Substitutions in a minibinder against a DUF4129 domain-containing protein

The target was a DUF4129 domain-containing protein from Actinomycetes: MRPFSITTDRGRREWAAVIKAMEGALVLYRHSLGTLARLWRYLHDRTGGSICGLSDLIRESAIEAVLSSQETITRGLMDTIEISEYAQTYYHRNRRTAHARR

The starting minibinder was: MKKLEKRLKDQQKSLDKVLDNIEDFLKKNGKSDEEYFKKPAKKVKKKSKKKIKSIIKKFKKKQ

Predicted structure:
Amino acid sequence: MRPFSITTDRGRREWAAVIKAMEGALVLYRHSLGTLARLWRYLHDRTGGSICGLSDLIRESAIEAVLSSQETITRGLMDTIEISEYAQTYYHRNRRTAHARR
Amino acid sequence: MKKLEKRLKDQQKSLDKVLDNIEDFLKKNGKSDEEYFKKPAKKVKKKSKKKIKSIIKKFKKKQ
């Protein structure tokens, strides 16, 4: 399973587009479109550039945003979200890939 | 109670739709299923649904 690359202009644009699409689907009263798109590096680090990992993080964050009445997703809120099975799988793969590449 | 359930379900439904749209877009642009689109999308949707059910149960018990 190959994550989105952020080392090329094309990969960064594609990653940003996916973030924008998911952010645009949020139904949160205080959330401004662009907030998550500006955090693309953070989101890539948290999810390893995986679409399913990104979706998982955003879905969990949106639930907490509603429950906490914050009604927006911030970096601080996302920091409280536990890494999913997908993130753990990517974490192991990322460690191996980084070693092999360097 | 019903307001919270609707909020969570509406959020999930919106995110499910956009995930499907992203998968379709990637497929149309020649991206392989193994690179970007996978069975995990289904798993993500199921996990989210299960969590929302659990939250609603807790909220109903509190009432």

All structures and binding outcomes here are computer predictions, not measurements.

Design 1. The starting binder, the first baseline, received K45E in its second helix, where K45 only grazed target R59. When K45E was introduced, the predicted complex was weaker, and the baseline stayed. E45 remained at the fringe of target R59 and formed no salt bridge, while binder L15 lost its backbone hydrogen bond to that arginine. A nearby opposite charge was apparently not enough to help.

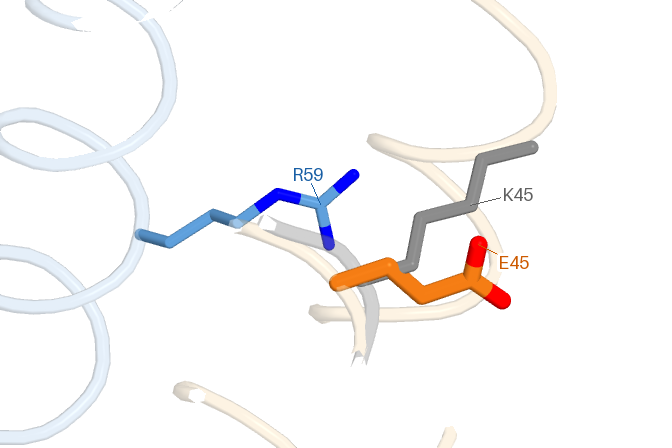
Binder substitution K45E beside target R59, with the old side chain gray, the new one orange and target residues blue. Each close-up shows one of several predicted models, with close polar atoms joined by dashes; some don't hold up in repeat predictions, and the text doesn't count them.

Design 2. In D16Y+K31R+K43Y, binder D16 had formed a salt bridge with target R59, loop residue K31 had paired with target E14, and K43 had no steady partner. The computed call was that binding went down, so the set was dropped. Y43 reached target C52 and D56, but Y16 made no lasting contact. R31 kept its salt bridge while approaching the like charge of target R2. The lost D16 pairing or this repulsion may have outweighed the gains.

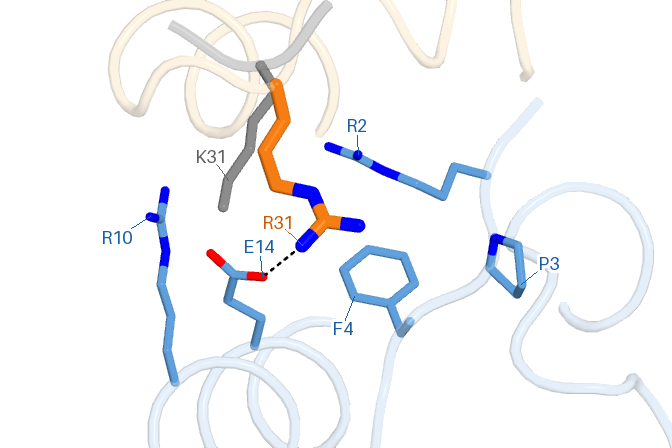
K31R with target R2, P3, F4, R10 and E14.

Design 3. Next came S14D+K43E+S48V. Binder S14 had rested on target A25 and hydrogen-bonded to its backbone, K43 was free, and S48 brushed target R59. The predicted effect on binding was negative, and the baseline was unchanged. V48 packed against target R59 and E43 found no partner, while D14 lost the hydrogen bond. Aspartate normally cannot donate a hydrogen bond as serine does, which could explain the decline, although S14D was not tested alone.

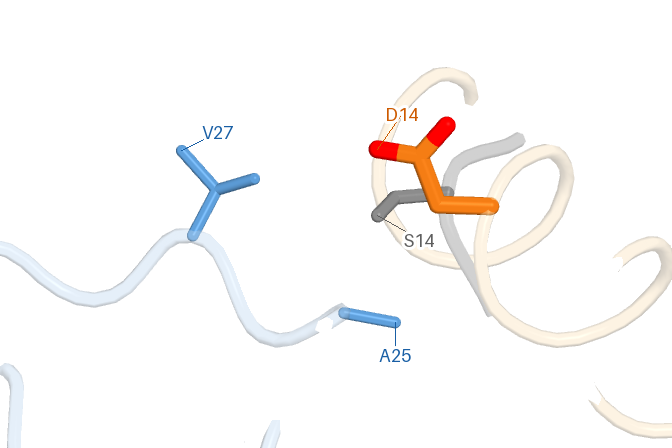
S14D with target A25 and V27.

Design 4. L26D replaced a leucine in the binder's first helix that lightly touched target F4 and I51. With L26D, the binder was expected to hold the target about as before, and the substitution was not adopted. D26 merely skimmed target M1. Since exchanging a hydrophobic side chain for a charged one mattered so little, this position probably lay at the edge of the interface.

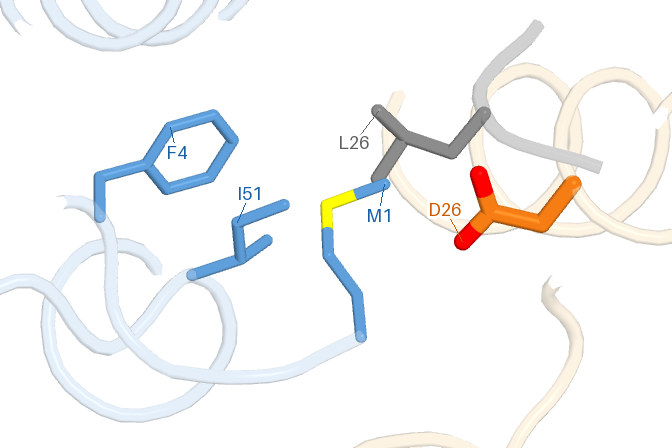
L26D with target M1, F4 and I51.

Design 5. S48A removed the hydroxyl from a serine in the binder's second helix that made only glancing contact with target R59. When S48A was introduced, the modelled complex was tighter, and this became the baseline. A48 touched the arginine just as lightly, so the contacts did not explain the gain. Alanine favors helices more than serine does and may have steadied this stretch while remaining small.

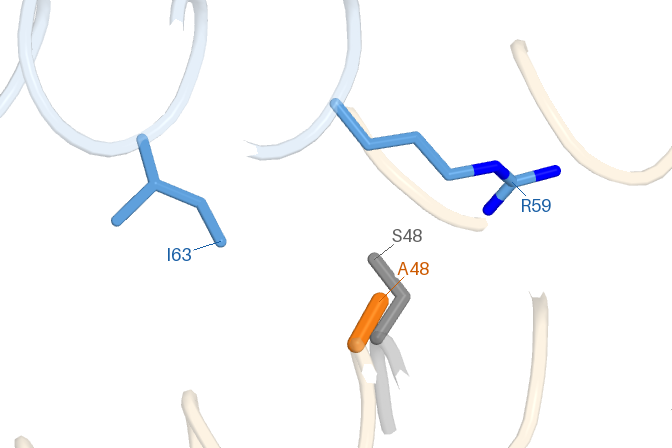
S48A with target R59 and I63.

Design 6. K45E was tried on the new baseline, where binder K45 still sat at the margin of target R59. The prediction put binding down, and lysine stayed. E45 again formed no salt bridge. Binder Q12 gained a hydrogen bond to the backbone of target R59, but binder L15 once more lost its own bond to that residue, suggesting an indirect disturbance around the arginine.

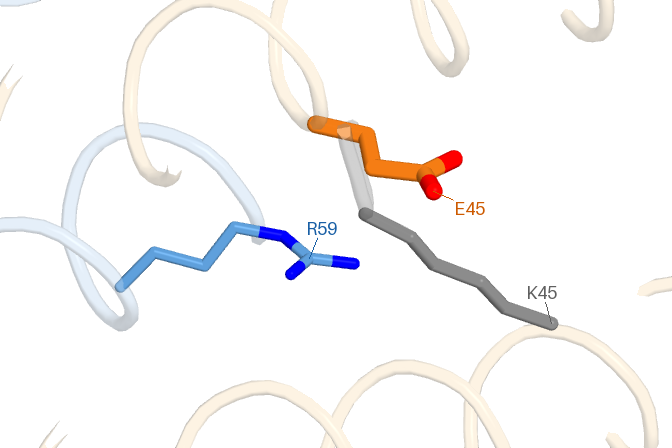
K45E with target R59.

Design 7. R7K+Q12S+I52V shortened three side chains. Binder R7 had hydrogen-bonded to the backbone of target V27, packed against target Y29 and V66, and formed a salt bridge with target E71. Binder Q12 had packed and hydrogen-bonded with target R59, and I52 had touched target I63. The computed effect on binding was negative, so none was kept. K7 preserved the polar contacts but left target Y29, S12 hardly reached target R59, and V52 lost steady contact. Reduced reach was a plausible shared cause.

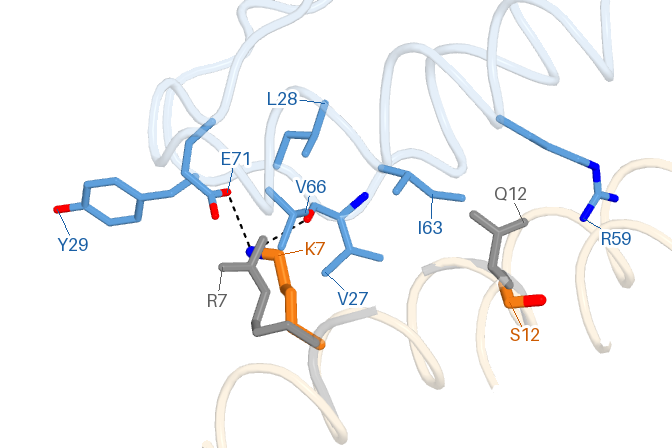
R7K and Q12S with target V27, L28, Y29, R59, I63, V66 and E71.

Design 8. L4K put a charge near the start of the binder's first helix, where L4 lay against target L67. With L4K, the binder was predicted to bind less avidly, and leucine was retained. K4 packed against target V66 and L67 and hydrogen-bonded to target S69 and the L67 backbone. Despite these added contacts, the hydrophobic patch seemed to prefer leucine, perhaps because lysine paid a price for shedding water.

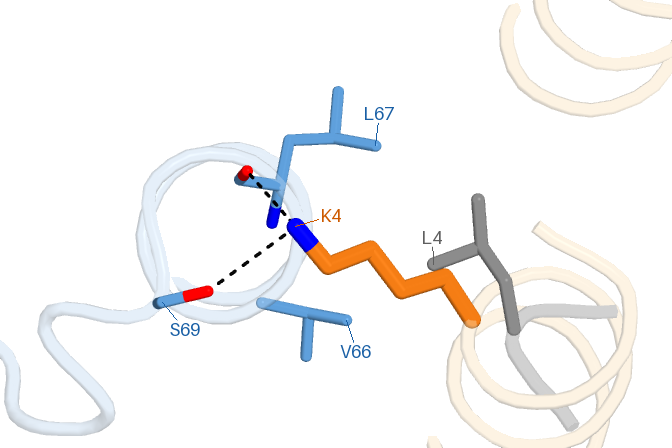
L4K with target V66, L67 and S69.

Design 9. K45E+I52V+K60R altered the binder's second helix, where K45 grazed target R59, I52 packed against target I63, and K60 had no steady contact. When the set was introduced, the predicted complex was weaker, and the baseline held. V52 still reached target I63, and R60 remained free. As in both earlier K45E designs, binder L15 lost its backbone hydrogen bond to target R59, making K45E the likeliest contributor.

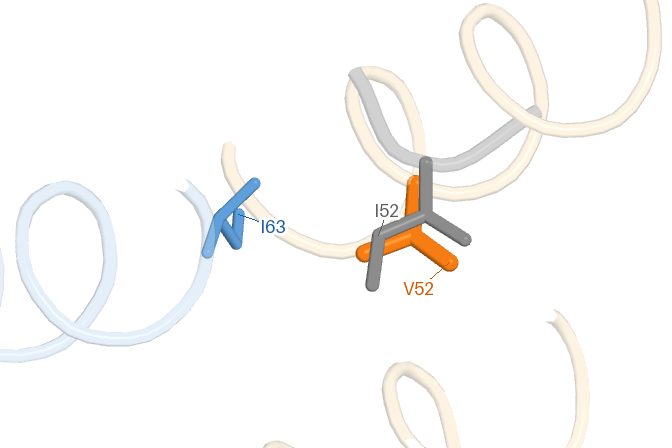
I52V with target I63.

Design 10. R7K+Q11N+I52V revisited binder R7, with its links to target V27, Y29, V66 and E71, and I52, next to target I63. Binder Q11 had packed against target L26, V27 and A62 and hydrogen-bonded to the V27 backbone. The modelled call had binding down, and the set was discarded. N11 kept all but the target L26 contact, and V52 kept its packing. However, K7 lost its bond to the target V27 backbone, as did binder S14 with target A25. Loosening along this part of the target may have been responsible.

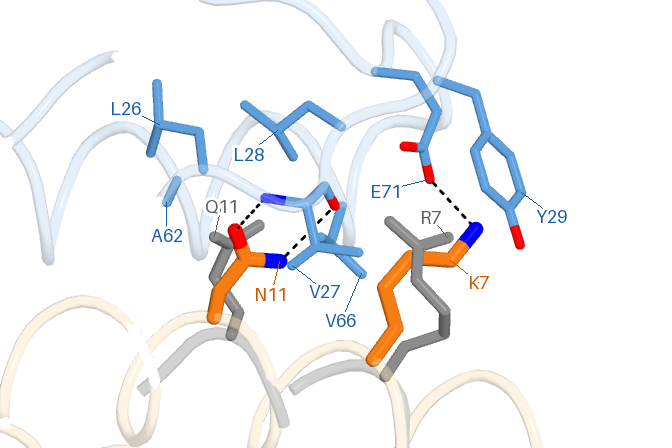
Q11N and R7K with target L26, V27, L28, Y29, A62, V66 and E71.

Design 11. R7Y+Q12W+Y36F placed aromatic side chains at binder R7, the partner of target V27 and E71, and Q12, the partner of target R59. It also removed the hydroxyl of binder Y36, which packed against target P3 and F4. The predicted effect on binding was strongly negative, and the baseline remained. The binder could not be placed reliably, so no new contacts could be read. Bulky rings at the polar positions 7 and 12 may have fitted poorly.

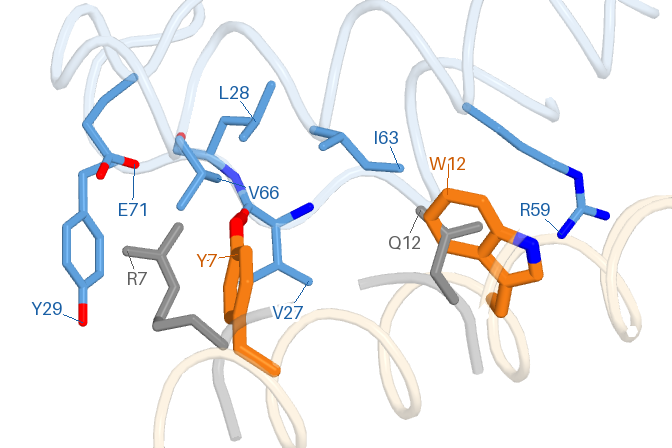
R7Y and Q12W with target V27, L28, Y29, R59, I63, V66 and E71.

Design 12. In E23M+L26M+I52V, binder E23 had no steady partner, L26 touched target I51, and I52 touched target I63. With these substitutions, the binder was expected to bind much as before, and they were not carried forward. M26 spread across target M1, F4 and I51, M23 stayed free, and V52 kept its contact. Position 26 again looked permissive, and the result suggested that I52V was not the main problem in earlier combinations.

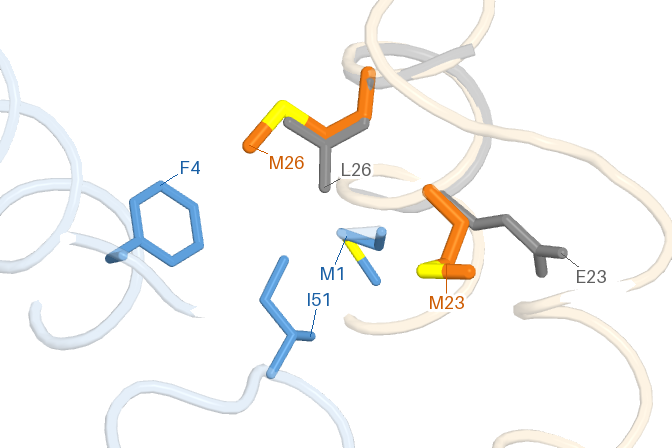
L26M and E23M with target M1, F4 and I51.

Design 13. Q11N+P40L+K62A changed binder Q11, which met target L26, V27 and A62, along with P40, which just brushed target C52, and the unpartnered K62. When the set was introduced, the computed complex was tighter, and it became the baseline. N11 kept the hydrogen bond to the target V27 backbone, L40 packed against target C52, and binder A62 stayed free. Replacing proline may have regularized the second helix while adding hydrophobic contact. No substitution was isolated, however, and Q11N had also appeared in design 10, which was predicted to be weaker.

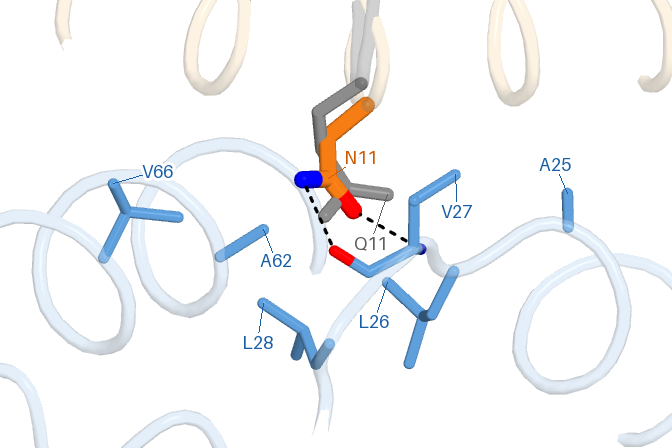
Q11N with target A25, L26, V27, L28, A62 and V66.

Design 14. R7K+L15M+L19Q lay along the binder's first helix. R7 had engaged target V27, Y29 and E71. Binder L15 had packed against target M22, I58 and R59, with a backbone hydrogen bond to the last, and L19 had rested on target S55. The predicted call was that binding fell sharply, so the baseline stood. M15 touched a broader area and Q19 hydrogen-bonded to target S55 and R59, but K7 and M15 both lacked their predecessors' hydrogen bonds. Those losses, or the added polarity at position 19, may have been costly.

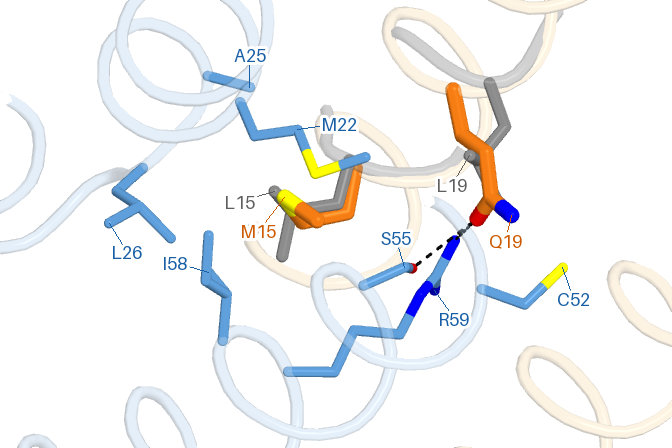
L15M and L19Q with target M22, A25, L26, C52, S55, I58 and R59.

Design 15. L4S+F37Y+I52F replaced three hydrophobic binder residues: L4 on target L67, F37 on target I51 and C52, and I52 on target I63. The modelled effect on binding was strongly negative, and all three were rejected. F52 still packed against target I63, but S4 scarcely reached target V66, and Y37 shifted to target M1. Binder R7 also lost its bond to the target V27 backbone. Giving up hydrophobic packing at both ends of the interface probably contributed.

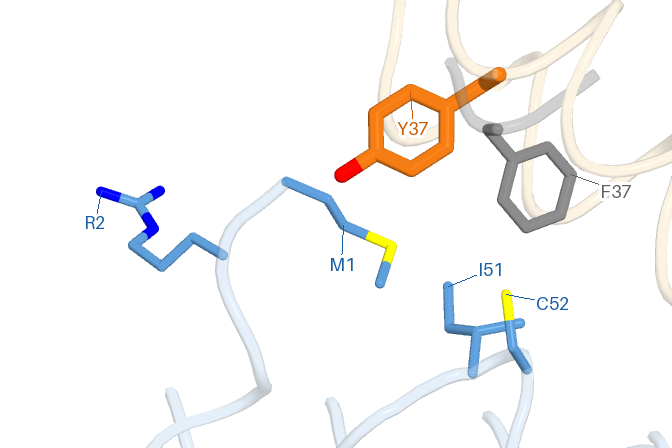
F37Y with target M1, R2, I51 and C52.

Design 16. K31D+I56L+K60R changed the binder's loop and the end of its second helix, at positions with no steady target contact in this baseline. With the set, the binder was predicted to bind more avidly, and it became the baseline. None of the new residues made steady contact either, leaving the gain unexplained by the interface. Leucine's helix preference or a lower positive charge might have helped, but the contributions could not be separated.

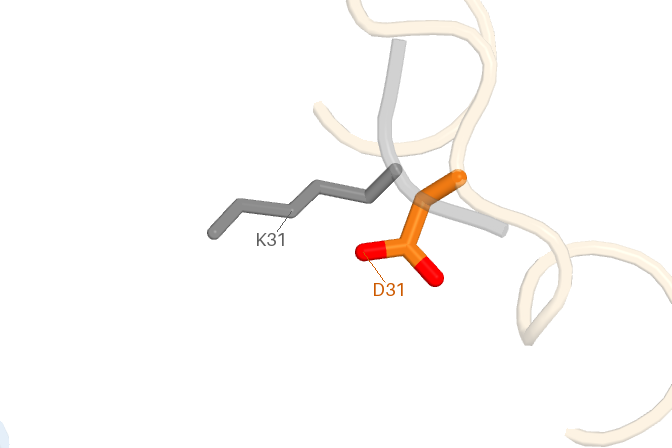
K31D, with no target residue near enough to be drawn.

Design 17. In L4P+Q12E+I55V, binder L4 and I55 had both packed against target L67, while Q12 had hydrogen-bonded to the side chain and backbone of target R59. When the set was introduced, the predicted complex was far weaker, and the baseline was kept. V55 maintained its contact, but P4 only skimmed target V66 and L67. E12 traded the hydrogen bonds and packing for a salt bridge to target R59. That exchange may have hurt, and proline probably both disturbed the helix and covered target L67 poorly.

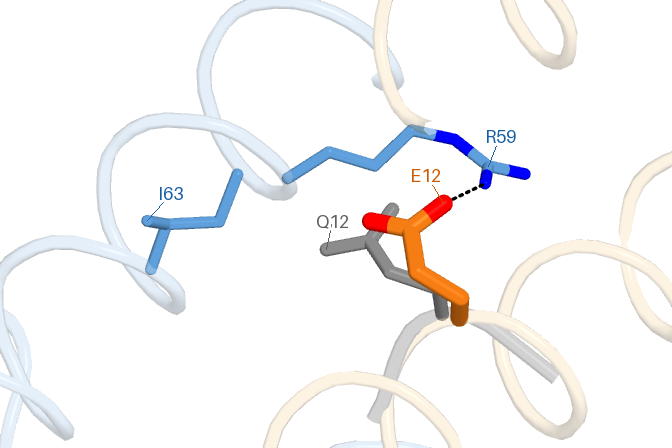
Q12E with target R59 and I63.

Design 18. L19R+L40A+I55V replaced binder L19 on target S55, L40 on target C52 and Y86, and I55 on target L67. The computed call put binding far down, and the baseline stayed. No dependable binding arrangement emerged, so the cause could only be guessed. R19 might have been repelled by target R59, while the smaller A40 and V55 offered less hydrophobic surface.

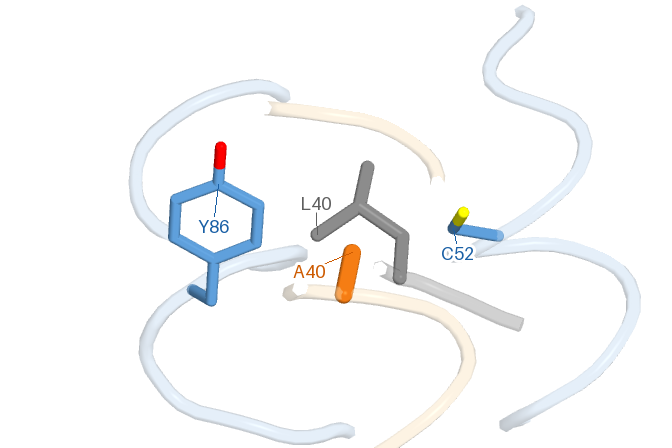
L40A with target C52 and Y86.

Design 16 was the best overall, carrying Q11N+K31D+P40L+S48A+I56L+K60R+K62A. It had a confidently modelled interface and was predicted to bind far better than the starting binder. Its sequence was: MKKLEKRLKDNQKSLDKVLDNIEDFLKKNGDSDEEYFKKLAKKVKKKAKKKIKSILKKFRKAQ

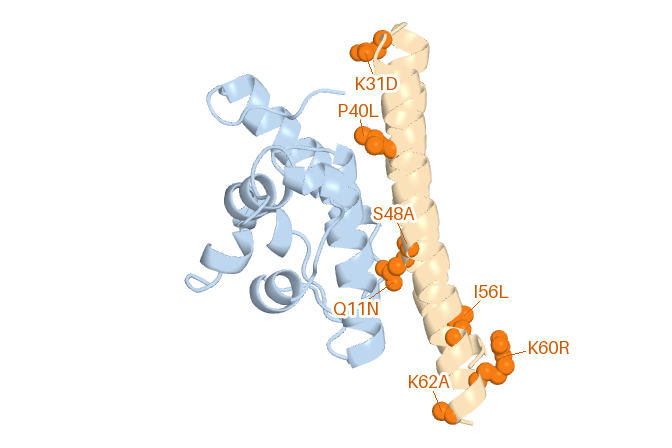
The final complex, with the target pale blue, the binder pale orange and side chains that differ from the start as orange spheres.

For this target, the predictions favored hydrophobic side chains along both binder helices. Binder L4, L8, I52, I55 and F59 covered target I63, V66 and L67. Binder L15 and V18 met the area around target M22, while L19, I22, F37, L40 and V44 lay along target I51, C52 and S55. Polar contacts complemented this packing: binder R7 paired with target E71, and R7, N11 and S14 hydrogen-bonded to the target backbone at V27 or A25. Binder Q12 and D16 engaged target R59, with a small alanine favored nearby at binder position 48. Binder K47 and K51 supplied positive charge for target D56, E60 and E64.

The predictions argued most directly against lysine at binder position 4 and glutamate at 45, while position 26 tolerated varied chemistry. With less certainty, because the substitutions came in groups, they also disfavored replacing binder R7, Q12, S14 or D16, making position 19 polar, and weakening the packing at 37 or 40. Additional contacts did not by themselves mean better predicted binding.